# Substitutions in a nanobody directed at a YARHG domain-containing protein

The target was a YARHG domain-containing protein from Rhodobacterales.

Target sequence: MKSLTAVFSLLAAPALASDACHDLWFTRNAVIDRAGYCFGSPLGQAVFNNGDCTGKSVSLPPQSERLVAEVKQMEARFGCRVNNKQTHLDMDDLFLRYQLWDLPVRDEFESACLGWLGPVMGLRAGHRPDAPLVGQIDPGDYVNYSHIPVGSWTYVTTSGPDWQVTSGGWLDTSLFQEQCQDYAG

Starting nanobody, numbered sequentially along the chain: QLQLVESGGGLVQAGGSLRLSCTASGFTSVMGWFRQGPGKEREFVASIIVNSGSTYYADSVKGRFTISRDNAKNTLYLQMNSLKSEDTAVYYCATGGLFKSGLLYVDGVNYWGKGTRVTVSS

The two are predicted to dock like this:
């Protein structure tokens, strides 16, 4: 009898914090990379291309400063301590993140659609309708919601029941009436 | 600017083998091969997710073609074995764009190479 769900919550919390912390680390450092930052750490050099960097003091436009502040606040909530000496960032959807125009911020909470019953939906590189398509939701997909929305937009990933990421991008939730076989979260 | 340069095409007899290469000028996250045969639409051949190494293949080439990548050289390969006349096509290296379940959608590809011609004679 697993009456020790509190023990499982403790185990799940560290694992979720690690996944969330890698996500937050990527967004914050991707903003800094795009501003021209020259990474000195092994992790920064492994995840980003230093070839076009300009220095270690970069200027951020106000939108980017707000994004970084939001990320730092969430990093504090998770108690993040990403080891920047490693040369691998463990993120299942990392390959999708490189295509994004607009970077998502990992939320404290998450939910999922377990079996999409809605229409085929395009997923975009940014939270605006003129951003290019980079992914797709199909009927039957599991759809993971774990990022802070921007207006009607939210970053999602798709998978099957095995939770292996199959697609991802920004979804405009104003364009459909969501129907799912079941829900989680 | 990201640039893709293919090489390795040529004339080969049916049953033979050929290896295509594609050198990328920058970091890529998902790379793939497409081909366009005479009078046909461009079609997906294979893809690889660079950071995980996961590979995907069109049914028509499974077991005969192998996609791989050399991270140090930033080079994508397509090893083509047991070639058939229907494999005759211009082969294109591709990266980025609409990705779903291993497939890069032809209408959604962000960057194309110039292509390399493969002719399989009987």
């Amino acid at each position: 009898m697993k009456s020790l769900t509190a023990v499982f919550s403790l185990l799940a919390a560290p694992a979720l914090a690690s996944d969330a912390c890698h996500d937050l680390w990527f967004t914050r450092n991707a903003v800094i990379d795009r501003a021209g930052y020259c990474f000195g750490s092994p992790l920064g050099q492994a995840v980003f291309n230093n070839g076009d960097c300009t220095g270690k003091s970069v200027s951020l436009p106000p939108q980017s400063e707000r994004l970084v502040a939001e990320v730092k606040q969430m990093e504090a909530r998770f108690g993040c301590r990403v080891n920047n000496k490693q040369t691998h960032l463990d993120m299942d959807d990392l390959f999708l993140r490189y295509q994004l125009w607009d970077l998502p911020v990992r939320d404290e909470f998450e939910s999922a659609c377990l079996g999409w019953l809605g229409p085929v939906m395009g997923l975009r590189a940014g939270h605006r309708p003129d951003a290019p398509l980079v992914g797709q939701i199909d009927p039957g997909d599991y759809v993971n919601y774990s990022h802070i929305p921007v207006g009607s937009w939210t970053y999602v990933t798709t998978s099957g029941p095995d939770w292996q990421v199959t697609s991802g991008g920004w979804l405009d939730t104003s364009l459909f009436q969501e129907q799912c076989q079941d829900y989680a979260g | 600017q990201l640039q893709l340069v293919e090489s390795g095409g040529g004339l080969v007899q049916a049953g033979g083998s050929l290896r295509l290469s594609c050198t990328a000028s920058g970091f890529t996250s998902v790379m793939g091969w497409f081909r366009q045969g005479p009078g046909k639409e461009r079609e997906f051949v294979a893809s690889i997710i660079v950071n995980s190494g996961s590979t995907y293949y069109a049914d028509s080439v499974k077991g005969r073609f192998t996609i791989s990548r050399d991270n140090a050289k930033n080079t994508l390969y397509l090893q083509m074995n047991s070639l058939k006349s229907e494999d005759t096509a211009v082969y294109y290296c591709a990266t980025g764009g609409l990705f779903k379940s291993g497939l890069l959608y032809v209408d959604g590809v962000n960057y194309w190479g110039k292509g390399t011609r493969v002719t399989v004679s009987s």

All structures and binding outcomes were computed predictions, not measurements.

## 1. Positions 29 and 105

Substituting S to K at position 29 and Y to N at position 105 of the binder was predicted to weaken binding greatly. Binder S29 had lain against target F95 and Y98 and hydrogen-bonded to the F95 backbone, whereas binder Y105 only grazed target Q136. The mutant could not be placed reliably, and the effects of the substitutions could not be separated. The starting design remained the incumbent, the best design so far.

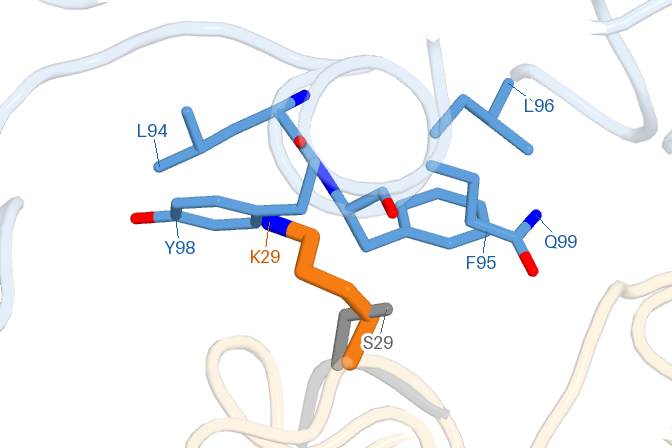
S to K at position 29, overlaid on the earlier pose near target F95 and Y98, with the old side chain gray, the new one orange and target residues blue. Dashes in these pictures mark polar contacts in a single prediction; some don't hold up in repeat predictions, and the text doesn't count them.

## 2. Position 103

The mutant with L to R at position 103 was a better predicted binder and became the incumbent. Neither side chain made steady contact with the target. Elsewhere, binder F99 gained packing against target L96, while binder L98 and K100 lost packing against target L133 and T166, respectively. These indirect shifts did not clearly explain the gain.

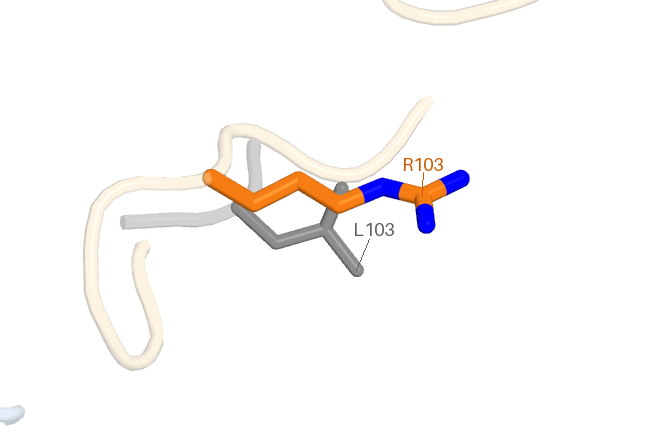
L to R at position 103, with no target residue near enough to be drawn.

## 3. Position 96

G to N at position 96 was predicted to be tolerated, scoring about level with the incumbent. The asparagine rested against target Q99, which the glycine had only brushed, and binder L98 regained its contact with target L133. The added contact brought no evident advantage, and the incumbent was retained.

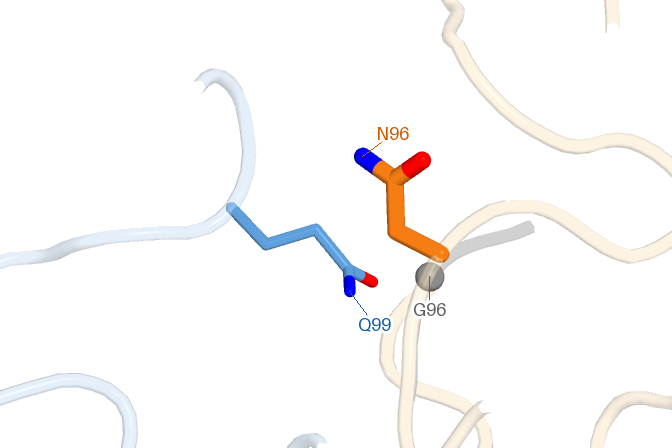
G to N at position 96, beside target Q99.

## 4. Positions 29 and 30

With S to F at position 29 and V to Y at position 30, predicted binding was weaker than the incumbent's. Binder F29 still met target F95 and Y98 but lacked the serine's hydrogen bond to the F95 backbone. Binder Y30 kept the valine's contact with target F95 and added a hydrogen bond to target Q99. The lost bond or the extra aromatic bulk may have outweighed that addition, although neither substitution was tested alone.

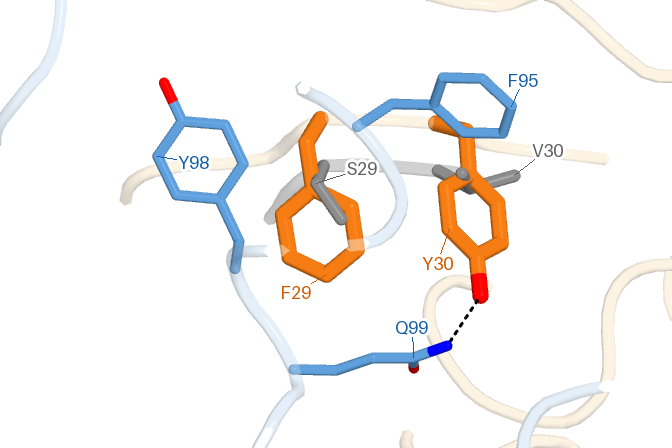
S to F at position 29 and V to Y at position 30, with target F95, Y98 and Q99.

## 5. Position 29

S to L at position 29 scored far below the incumbent. No dependable binding arrangement emerged for this mutant. Leucine is bulkier than serine and has no hydroxyl to offer the backbone of target F95, so it probably fitted poorly beside target F95 and Y98 despite their hydrophobic rings.

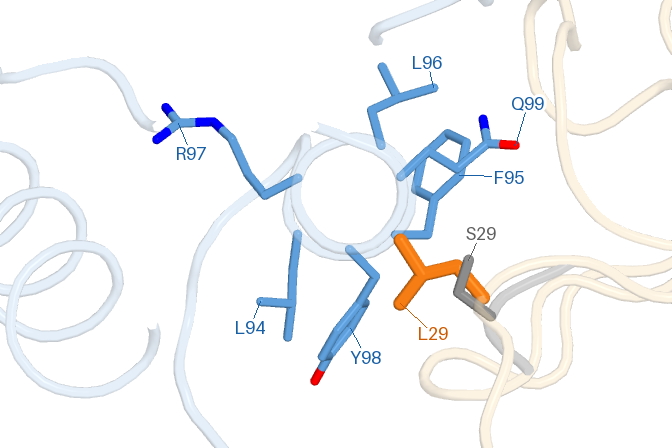
S to L at position 29, superimposed on the earlier pose beside target residues L94 to Q99.

## 6. Position 100

K to R at position 100 was predicted to be severely damaging. Binder K100 had formed salt bridges with target D138 and D141, hydrogen-bonded to the target Q136 backbone and packed against target Q136 and S167. With arginine, the nanobody's placement became uncertain. Because the positive charge was preserved, the site appeared to prefer lysine's compact ammonium group to a broad, flat guanidinium.

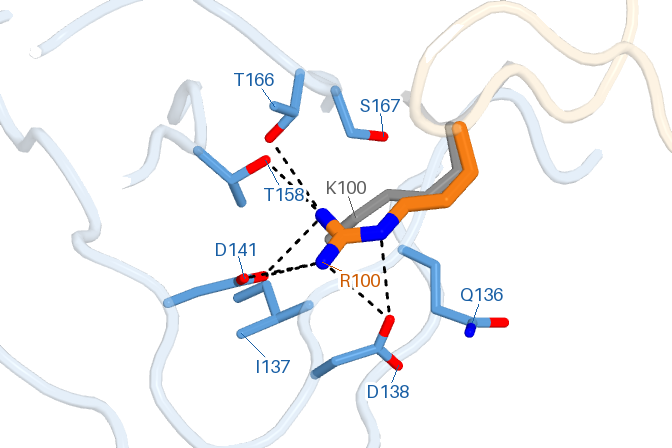
K to R at position 100, among target Q136, D138, D141, T158 and S167.

## 7. Position 97

Predicted binding was much weaker after the substitution of G to S at position 97. The backbone of binder G97 had hydrogen-bonded to target Q99, and the mutant gave no trustworthy complex for comparison. Serine could in principle make the same bond, which suggested that the position lacked room for a side chain or needed a backbone conformation favored by glycine.

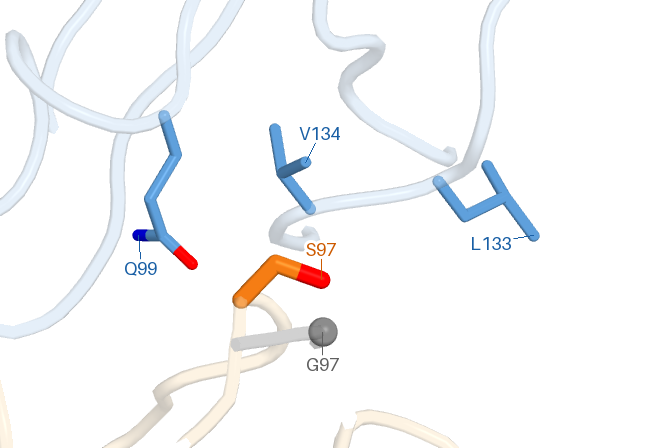
G to S at position 97, with target Q99, L133 and V134.

## 8. Position 97

G to N at position 97 produced a far poorer predicted binder than the incumbent. Its position on the target was unresolved, leaving the fate of the backbone hydrogen bond to target Q99 unknown. Together with the serine result, this supported the inference that glycine's small size or flexibility mattered here.

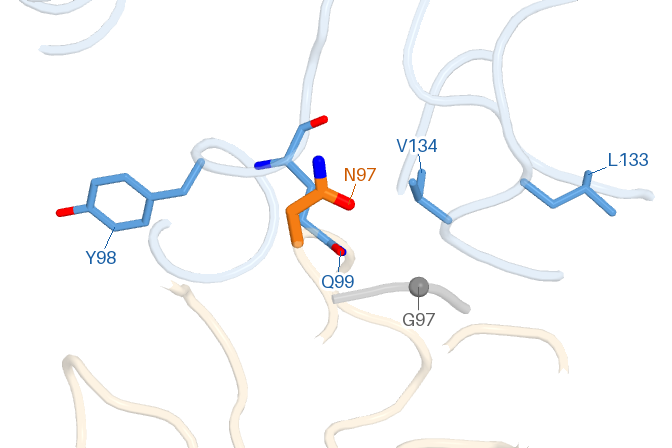
G to N at position 97, overlaid on the earlier pose near target Y98, Q99, L133 and V134.

## 9. Positions 98 and 100

Combining L to M at position 98 with K to R at position 100 was predicted to weaken binding sharply. Binder M98 kept the leucine's contacts with target V134 and G135 and also reached Q136. Binder R100 preserved the salt bridges and the bond to the target Q136 backbone, packed against target D138 and hydrogen-bonded to target T158. However, it no longer rested on target S167, and binder F99 lost its packing with target T166. The arginine could have accounted for the decline by itself, so the effect of methionine remained unknown.

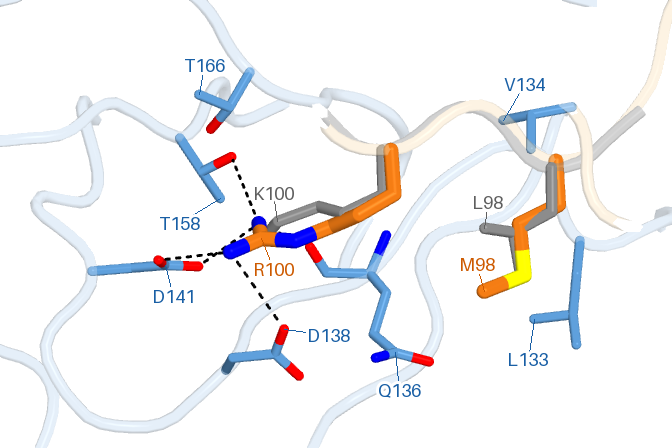
L to M at position 98 and K to R at position 100, with target V134, Q136, D138, D141 and T158.

## 10. Positions 100 and 101

The mutant carrying K to S at position 100 and S to N at position 101 scored far below the incumbent. It had no well-defined binding position. A short, neutral serine could not reproduce the lysine's salt bridges to target D138 and D141, a plausible source of the loss. Binder S101 had made a backbone-to-backbone hydrogen bond with target T166, and its replacement may also have contributed.

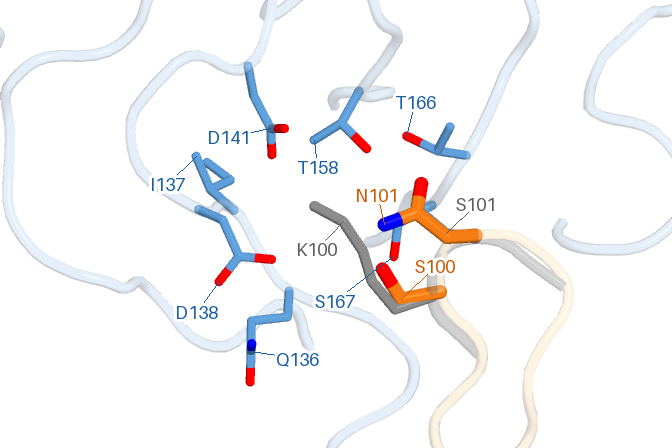
K to S at position 100 and S to N at position 101, superimposed on the earlier pose near target D138, D141 and T166.

## 11. Positions 29 and 96

Together, S to G at position 29 and G to N at position 96 were predicted to strengthen binding, and both joined R103 in the new incumbent. Binder G29 gave up the serine's hydrogen bond and only skimmed target F95 and Y98, while binder N96 turned a marginal contact with target Q99 into packing. Since N96 alone had made little difference, the gain appeared to require G29, either independently or in partnership with it. Glycine may have let its loop settle more favorably, but the contacts alone did not explain the benefit.

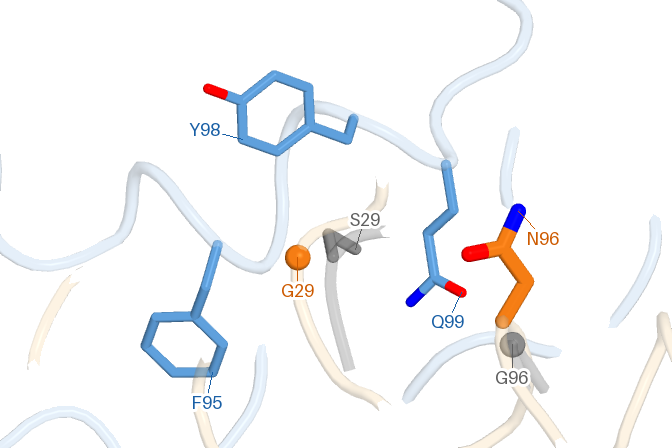
S to G at position 29 and G to N at position 96, with target F95, Y98 and Q99.

## 12. Position 28

T to R at position 28 left predicted binding essentially unchanged. The longer side chain lay against target Y98, which threonine had scarcely reached, and binder K100 picked up packing with target Q136. The position thus accommodated a large, charged residue without apparent benefit, and the substitution was not carried forward.

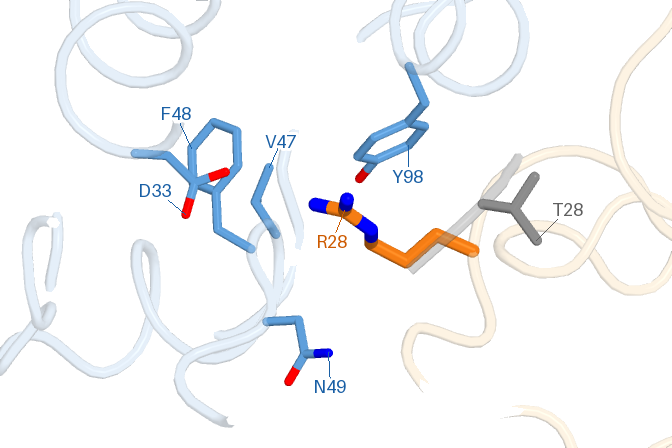
T to R at position 28, near target D33, V47, F48, N49 and Y98.

## 13. Positions 51 and 100

N to Y at position 51, paired with K to R at position 100, was predicted to be highly damaging. Binder N51 had made only glancing contact with target L94 and F95, whereas the tyrosine packed against target V47, H88 and L94 and hydrogen-bonded to the target L89 backbone. Binder R100 again kept the salt bridges and bonded to target T158, but lost the lysine's packing with target T166 and S167. Arginine was the likelier cause, given its effect alone, and could have masked any benefit from tyrosine.

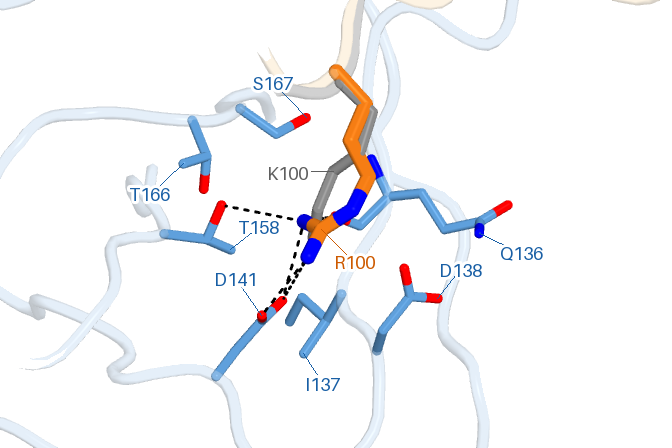
K to R at position 100, with target D138, D141, T158, T166 and S167.

## 14. Position 100

The mutant with K to Y at position 100 was a much poorer predicted binder than the incumbent. Its contacts could not be assigned with confidence. An uncharged aromatic ring cannot form salt bridges with target D138 and D141, and it may also have fitted badly where the slender lysine ran past target T166 and S167.

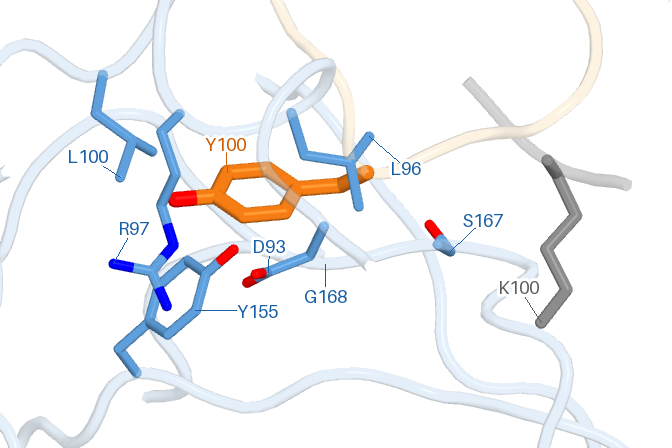
K to Y at position 100, overlaid on the earlier pose near target D93, L96, R97, Y155 and S167.

## 15. Position 98

L to H at position 98 was predicted to weaken binding greatly. Binder L98 had sat against target V134 and G135, and no reliable complex was obtained without it. This patch probably suited a branched aliphatic side chain better than a polar, planar imidazole.

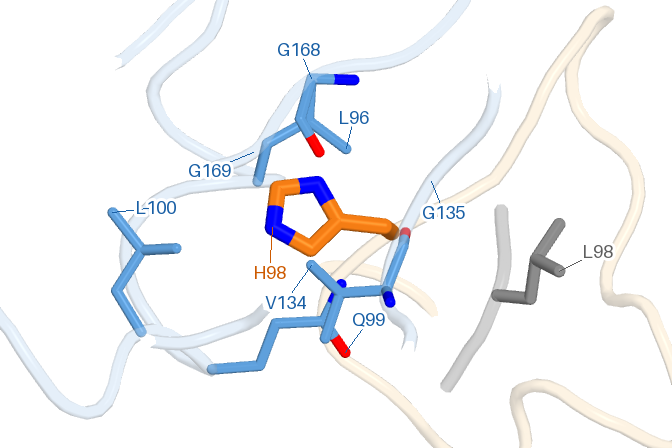
L to H at position 98, superimposed on the earlier pose near target L96, Q99, V134 and G135.

## 16. Position 96

N to R at position 96 scored far below the incumbent. Binder N96 had packed against target Q99, whereas the mutant's orientation on the target was uncertain. As both glycine and asparagine had been accommodated, arginine's length or charge was the probable obstacle.

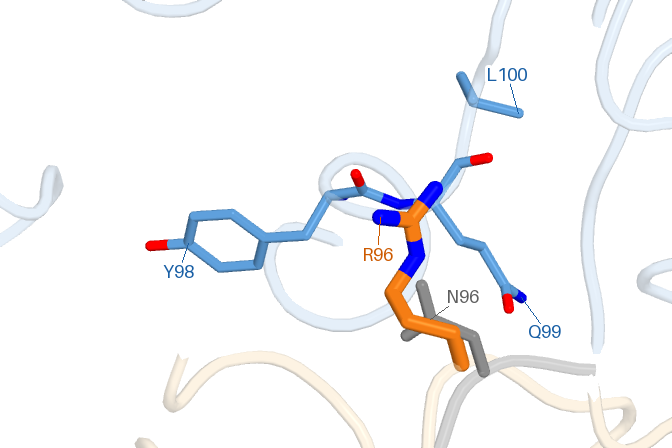
N to R at position 96, overlaid on the earlier pose beside target Y98, Q99 and L100.

## Final design and target preferences

The best design was mutant 11, a far better predicted binder than the starting nanobody, with a confidently modelled interface. It carried S to G at position 29, G to N at position 96 and L to R at position 103.

Final sequence: QLQLVESGGGLVQAGGSLRLSCTASGFTGVMGWFRQGPGKEREFVASIIVNSGSTYYADSVKGRFTISRDNAKNTLYLQMNSLKSEDTAVYYCATNGLFKSGRLYVDGVNYWGKGTRVTVSS

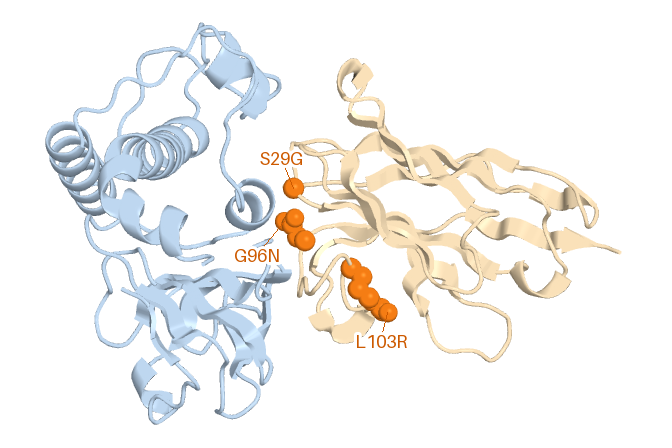
The whole final complex, with the target pale blue, the binder pale orange and side chains that differ from the start as orange spheres.

Binder residues 96 to 101 carried most of the modelled interface. Binder F99 packed against target F95, L96 and T166 while its backbone hydrogen-bonded to target V134 and S167, and the backbone of binder S101 paired with that of target T166. Outside this loop, binder V30 and I49 also met target F95, and binder F27, initially against target Y98, lay against target F48 and N49. Binder F27, I49 and F99 were never varied, so the case for hydrophobic side chains there rested on contacts alone.

In the binder, the predictions favored lysine at 100 to meet target D138 and D141, glycine at 97 beside target Q99, and an aliphatic leucine at 98 against target V134 and G135. They also favored glycine at 29 combined with asparagine at 96, and arginine at 103 despite its lack of steady contact. They argued against bulky residues at 29, arginine at 96, a side chain at 97, histidine at 98 and every tested replacement of K100, even one that conserved its charge.